Biochemist: The target is a putative glucose-6-phosphate 1-epimerase from Betaproteobacteria: MISEKYISAAESYKITQNEIGLKFITIDNRLASAKIALQGAHIMQWKPHDIKNEVLWLSSNTRYMHGRSIRGGVPICWPWFGAHPTDGSFCPHGFARVIPWRINEVIDLESGATKVTFVMLPTPEVNRQLSYQFNLEFSITIGSSIHLDLKTTNLSEQPFLIGEGYHTYFQISDIENIEVTGLENKIYSDKARGYKKFTQEDQIKFDAEFDRVYLNTKDTCVIHDKGFDRKIIVQKENSESTVIWTPWDKKVKTMVDMGTEDEWKKMICVESVNALENSVMVYPNESHNLIAEYLVQEY

The starting minibinder is: MFFFLLKYGDPALLEEVEDFVSGLSDEKKEKYYELDREFYKKYKKEIYESQGYLTENIAELMKEFLKMAKEKLK

Structure prediction before any mutation:
Amino acid sequence: MISEKYISAAESYKITQNEIGLKFITIDNRLASAKIALQGAHIMQWKPHDIKNEVLWLSSNTRYMHGRSIRGGVPICWPWFGAHPTDGSFCPHGFARVIPWRINEVIDLESGATKVTFVMLPTPEVNRQLSYQFNLEFSITIGSSIHLDLKTTNLSEQPFLIGEGYHTYFQISDIENIEVTGLENKIYSDKARGYKKFTQEDQIKFDAEFDRVYLNTKDTCVIHDKGFDRKIIVQKENSESTVIWTPWDKKVKTMVDMGTEDEWKKMICVESVNALENSVMVYPNESHNLIAEYLVQEY
Amino acid sequence: MFFFLLKYGDPALLEEVEDFVSGLSDEKKEKYYELDREFYKKYKKEIYESQGYLTENIAELMKEFLKMAKEKLK
């Protein structure tokens, strides 16, 4: 049950609901517009007013259903990233993105940006999947850049291991028109090659399915897009892993929600995560913040 | 200690850890968490790479850790 209790000092937002009862917050402030589903605290769209093209990719045929994650935008992966650590019957990427969150606060800032704070609801489904007491808060500052802050607080008496990430889908002109910098000389685990480790030598370009977890890197990544004449800068804090993913034509055929025809060519995932050996132990009465910030620079 | 590994791989050891920690004073709980943090820092790669299985080596390290913690915090 989505909480109806929240505090607002802002006039830049509206709450909407679709025909099946999924709720959304839409924001239109001096600097940008955004749309966020309350399920999963899922950012679907963010666009600074002064740029030409969308920043985030959203599948045209994504399904809006209770308990089903939206394909695109910024899905929150928590409290595991990828496969469940001990039970393959659980869905990948945790449960946070498919359960309700409530809006705790919406504030218009002096800069013209808007800050929205979500809190994940402790539903029976959450309690069934995770027996630790915790608080999970997601703060989004929406402006000329977008700042993401996922705060895990351990309220139990045992250390709490999490995998986590922003599974962000960026809008691009075409996968063949881009390159990604910032991961040169980093070691990665390659899902396509049995999770074996290799070293990235040069900037990343794409000619096939690409699914790599770059380990032990806090570096900024930059998506250079010659088709849109822009770059997207992906900054992060307290994230020691970065995932780069494109499904390519063969993998995409096994996915029912990746849009029509060639929509997959218009996205790239650059994910700020803590995965594998970079998973985070959160000790009792401590908090951990996963922070990302996205900026767009047009030429 | 890794809750997920113990919960599914050795729930009896998890119960033993939980019983031990719950019996500690607040001061000794803080010391226990300091010891656990150093254990995780030292072995996190090996512990995570055993995902899905509590390997014999990792289980031995966890038992040795618990024994050492009990000695230091009694």

How does it sit?

Structural biologist: Its third helix lies along the target's Glu157, Pro159, Leu161 and the stretch from Leu276 to Glu286. Its aromatic N-terminal end meets the target's His84, Pro85, Thr86 and Tyr132. Every structure and binding outcome here is computed, not measured.

Biochemist: Take L5Q+Y48H. Binder Leu5 has no steady contact, while Tyr48 rests against the target's Leu276, Glu277 and Ser279. What is expected?

Structural biologist: Binding likely improves, making this variant the reference. His48 hydrogen-bonds to the target's Leu276 backbone, and Gln5 grazes its Pro85 and Thr86. The new bond may help, but neither substitution is isolated.

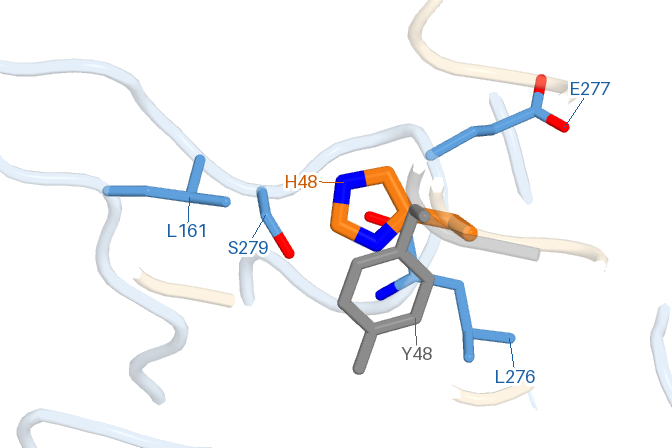
Y48H near the target's Leu276, Glu277 and Ser279, with the old side chain gray, the new one orange and target residues blue. These views use one predicted model apiece and draw its polar contacts as dashes; the description keeps to bonds found in a majority of the models.

Biochemist: In helix 3, Tyr33 bonds to the target's Glu157 backbone and touches Pro159, Tyr283 and Pro284. Tyr40 covers the target's Leu161 and Met281 and bonds to its Ser279 backbone. With Y33V+Y40H, does binding go down?

Structural biologist: Yes, it is predicted to drop sharply, with no reliable placement of the binder. Shrinking both rings probably removes too much packing.

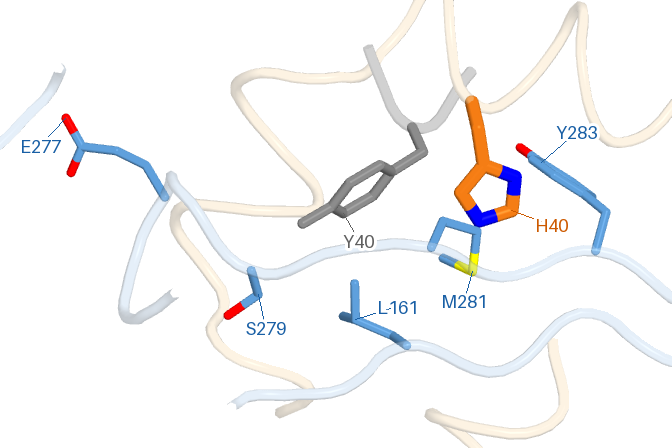
Y40H with the target's Leu161, Ser279 and Met281.

Biochemist: Verdict on Y40S alone, at that same site?

Structural biologist: Detrimental, by prediction, and the pose is again uncertain. Serine is presumably too small to cover the target's hydrophobic Leu161 and Met281.

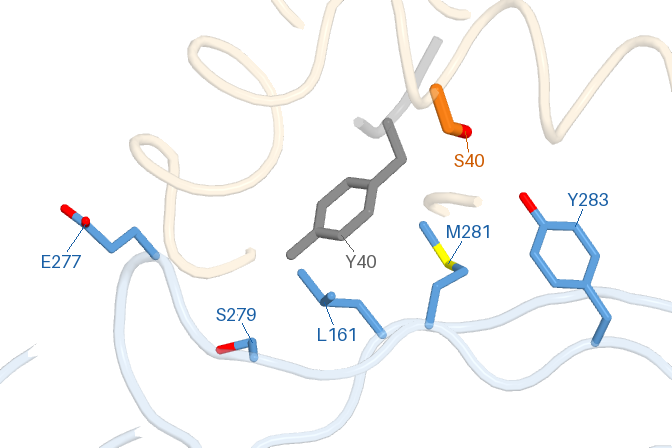
Y40S with the target's Leu161, Ser279 and Met281.

Biochemist: Binder Asp36 touches and hydrogen-bonds to the target's Tyr283. After D36L, is binding more or less avid?

Structural biologist: Less avid, the model suggests, with no trustworthy pose. Leucine's side chain cannot hydrogen-bond, which may be the cost.

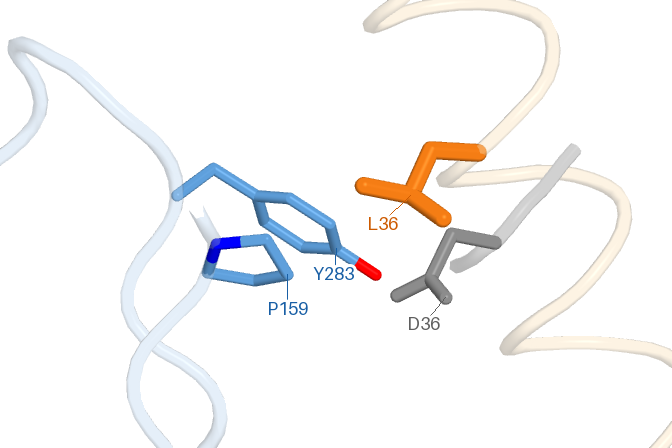
D36L beside the target's Pro159 and Tyr283.

Biochemist: Would E18F+D36Q be worth keeping? It replaces Asp36 again, plus Glu18 in helix 2, which brushes the target's Gln158.

Structural biologist: No, predicted binding declines steeply and the binder has no dependable position. Glutamine can hydrogen-bond but may have the wrong reach, or Phe18 may be responsible.

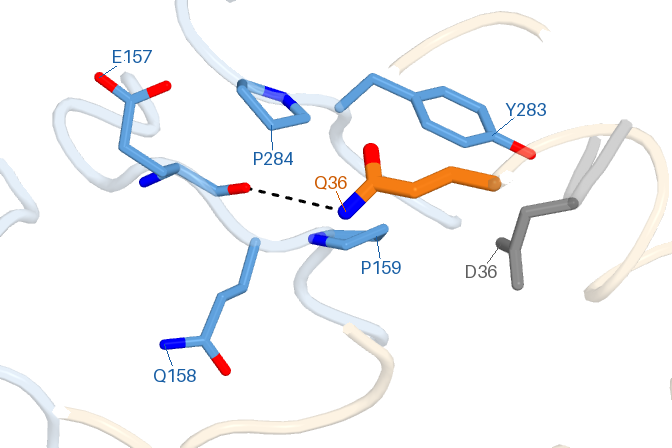
D36Q with the target's Pro159, Tyr283 and Pro284.

Biochemist: Binder Gly52, in a loop, skims the target's Pro85 and Thr86. How should G52A compare with the reference?

Structural biologist: Likely improved, so it is carried forward. Ala52 makes no steady contact, though it might stiffen the loop. Binder Met1, Phe3 and Glu18 gain contacts with the target's Met281, Phe160 and Gln158, respectively. Tyr40 loses its bond to the target's Ser279, which therefore seems dispensable.

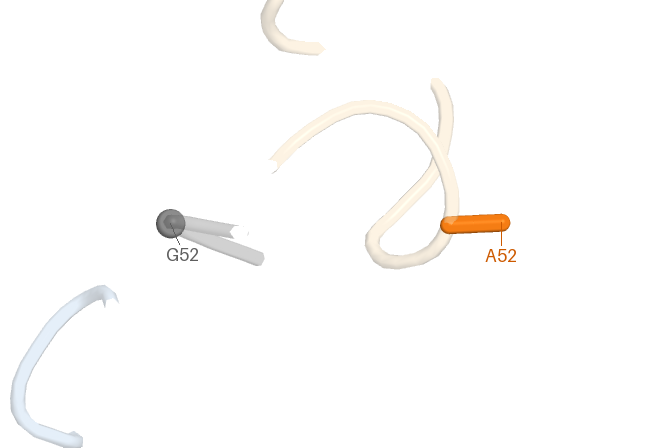
G52A, with the old binder laid onto the new pose and no target residue close enough to draw.

Biochemist: Gln5, in helix 1, now leans on the target's Thr86. If I introduce Q5F, does binding fall?

Structural biologist: No, it holds steady in the prediction, and the reference keeps Gln5. Phe5 adds the target's Pro85 and Leu161, and binder Leu54 also reaches that proline, but Phe4 loses it. Those changes may cancel.

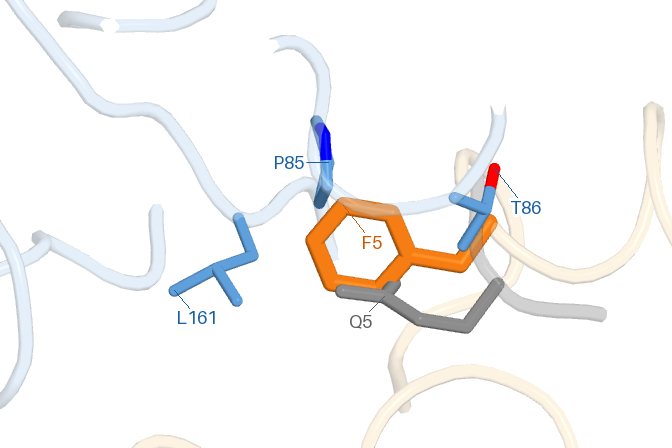
Q5F with the target's Pro85, Thr86 and Leu161.

Biochemist: Glu18 now bonds to the target's Tyr132 and touches Gln158, while Asp36 meets the target's Pro159 and Tyr283. Verdict on E18R+D36H?

Structural biologist: Predicted to be strongly beneficial, and it becomes the reference. Arg18 bonds to the target's Ser131 instead. His36 keeps the hydrogen bond to the target's Tyr283 and extends its packing to Met281. A polar ring plausibly suits both jobs, though this pair alone cannot assign credit.

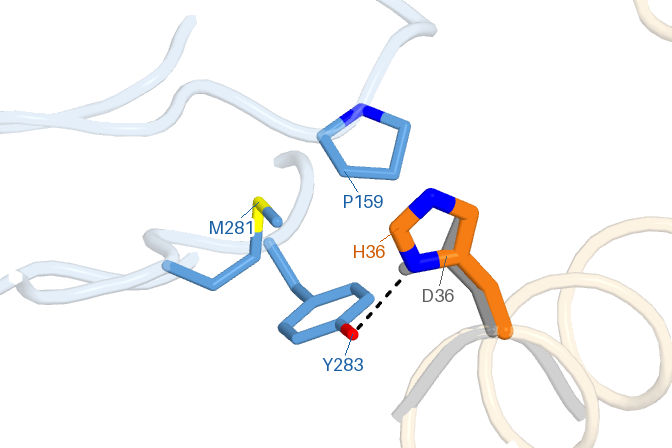
D36H with the target's Pro159, Met281 and Tyr283.

Biochemist: R18E reverses one of those, replacing the arginine bonded to the target's Ser131. More avid or less?

Structural biologist: More avid, according to the model, so the reference takes it. Glu18 regains the target's Tyr132 and Gln158, apparently better partners, while binder Phe3 picks up the target's Leu130 and Phe4 its Phe160. With Glu18 restored, D36H is isolated as the source of the preceding gain.

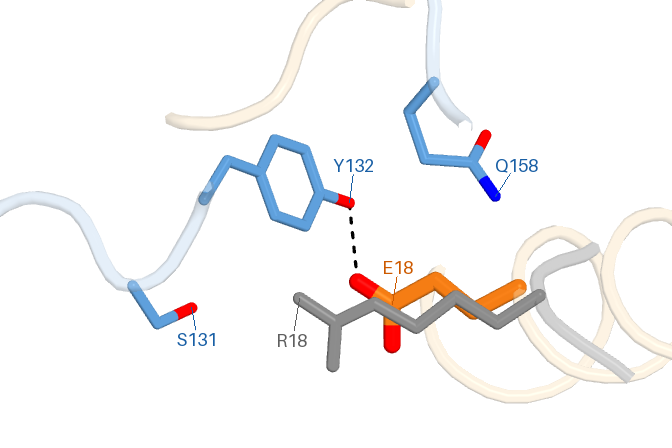
R18E with the target's Ser131, Tyr132 and Gln158.

Biochemist: Binder Lys7 bonds to the target's Arg128 backbone, and Lys45 lies against its Glu277. Is K7S+K45W worth adopting?

Structural biologist: No, expected binding falls a long way. Ser7 has no steady contact and Trp45 only grazes the target's Glu277. The binder shifts, and its Phe3 leaves the target's Tyr132 and Phe160. Lost reach at position 7 or lost positive charge at 45 could each contribute.

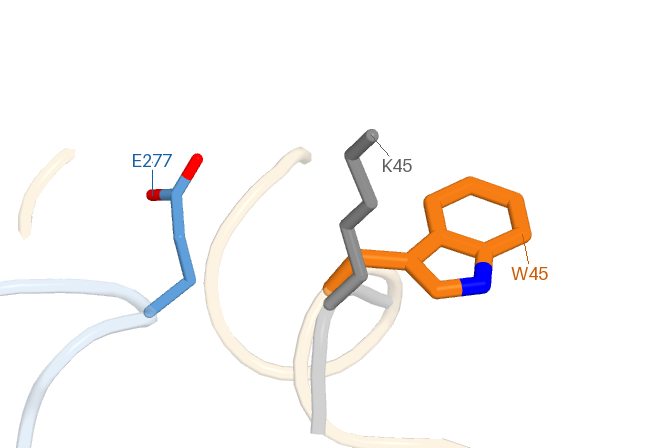
K45W beside the target's Glu277.

Biochemist: Binder Met1 touches the target's Gln158 and pairs backbones with Pro159 and Leu161. Phe4 nestles among the target's Pro79, Trp80, His84, Pro85 and Phe160. What is expected of M1W+F4L?

Structural biologist: Binding is likely impaired. Trp1 makes only glancing contacts, without the backbone bonds, and Leu4 retains just the target's Trp80 and Pro85. Binder Glu18 also loses the target's Tyr132. Leucine may underfill the pocket, but either substitution could be at fault.

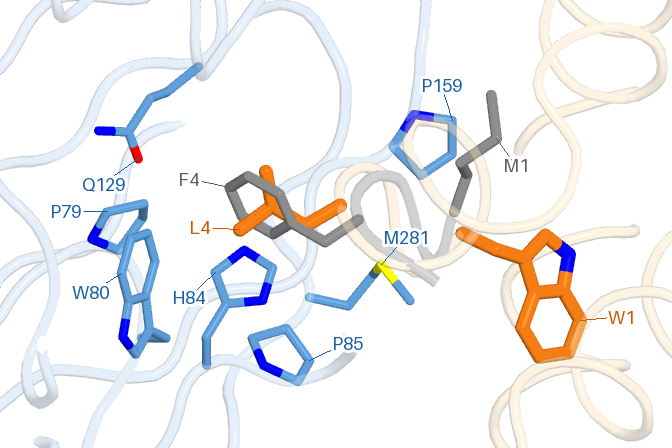
M1W+F4L with target residues including Trp80, Pro85, Pro159 and Met281.

Biochemist: Lys29, in helix 3, forms a salt bridge with the target's Glu157. Does K29D lower binding?

Structural biologist: Yes, the predicted drop is large. Asp29 finds no steady partner, and binder Tyr40 loses the target's Leu161. Replacing attraction with likely repulsion is the natural explanation.

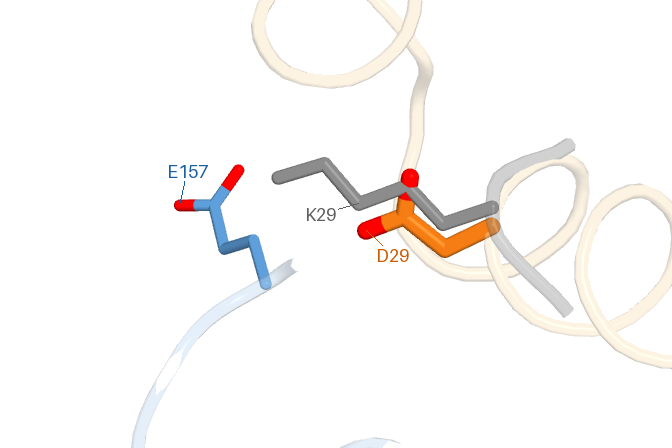
K29D beside the target's Glu157.

Biochemist: Binder His36 sits against the target's Pro159, Met281 and Tyr283, bonding to the last. Verdict on H36E?

Structural biologist: Severely detrimental in the model, with no credible pose. Charge alone is an unlikely cause, since aspartate is tolerated. Glutamate lacks the ring and may be too long to reproduce aspartate's bond.

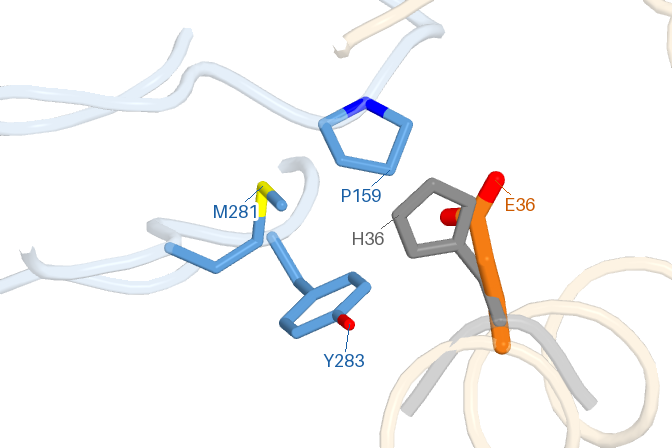
H36E with the target's Pro159, Met281 and Tyr283.

Biochemist: Binder Phe2 covers the target's Leu161 and Met281, and Gln5 touches its Thr86. Does F2M+Q5G bind more or less avidly?

Structural biologist: Much less avidly, by prediction. Neither new residue holds a contact, the binder moves, and its Phe3 loses the target's Leu130, Tyr132 and Phe160. The missing ring could be responsible, or glycine could loosen helix 1.

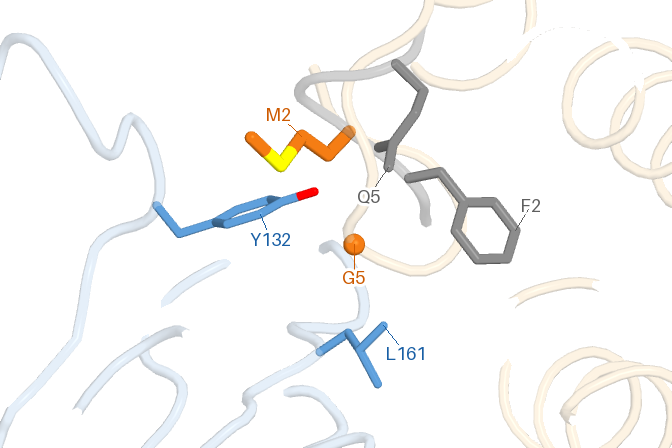
F2M+Q5G near the target's Tyr132 and Leu161, with the old binder laid onto the new pose.

Biochemist: Would F4R be worth keeping, in the pocket by the target's Trp80 and Phe160?

Structural biologist: No, modelled binding declines. Arg4 only brushes the target's His84 and Phe90, and the pose shifts, costing binder Phe3, Lys7 and Tyr8 contacts. This ring-lined pocket probably disfavors a charged, flexible side chain.

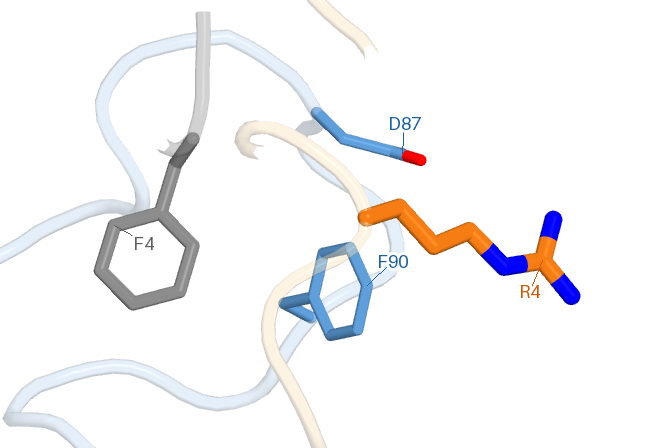
F4R near the target's Asp87 and Phe90, with the old binder laid onto the new pose.

Biochemist: Which design comes out best?

Structural biologist: The one carrying L5Q+D36H+Y48H+G52A, with a confidently modelled interface and far better predicted binding than the start: MFFFQLKYGDPALLEEVEDFVSGLSDEKKEKYYELHREFYKKYKKEIHESQAYLTENIAELMKEFLKMAKEKLK

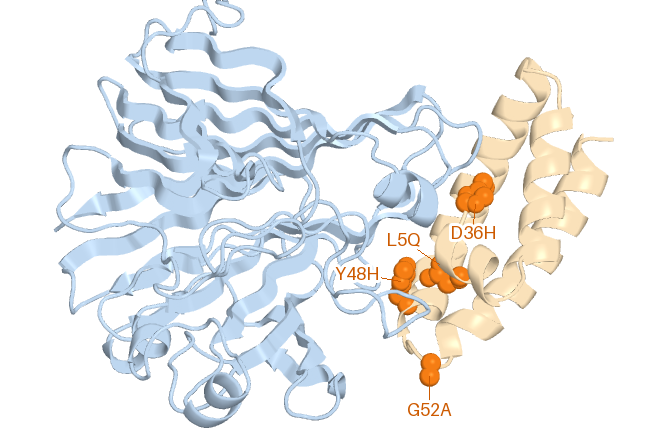
The final complex, target pale blue and binder pale orange, with side chains that differ from the start as orange spheres.

Biochemist: So what does this target want from a binder?

Structural biologist: The predictions favor two aromatic patches. At the N-terminal end, Phe4 fills the pocket by the target's Trp80, flanked by Phe2, Phe3 and Tyr8. On helix 3, Tyr33, His36 and Tyr40 cover the target's Pro159, Leu161, Met281 and Tyr283, with position 36 best served by a ring that can hydrogen-bond.

Around these, they favor Lys29 opposite the target's Glu157, Glu18 by its Tyr132 and alanine at binder position 52. Support for Lys7, Lys45 and His48 comes only from paired substitutions, and position 5 accepts glutamine or phenylalanine. They disfavor shrinking the aromatic anchors, arginine at 4, aspartate at 29, and leucine or glutamate at 36.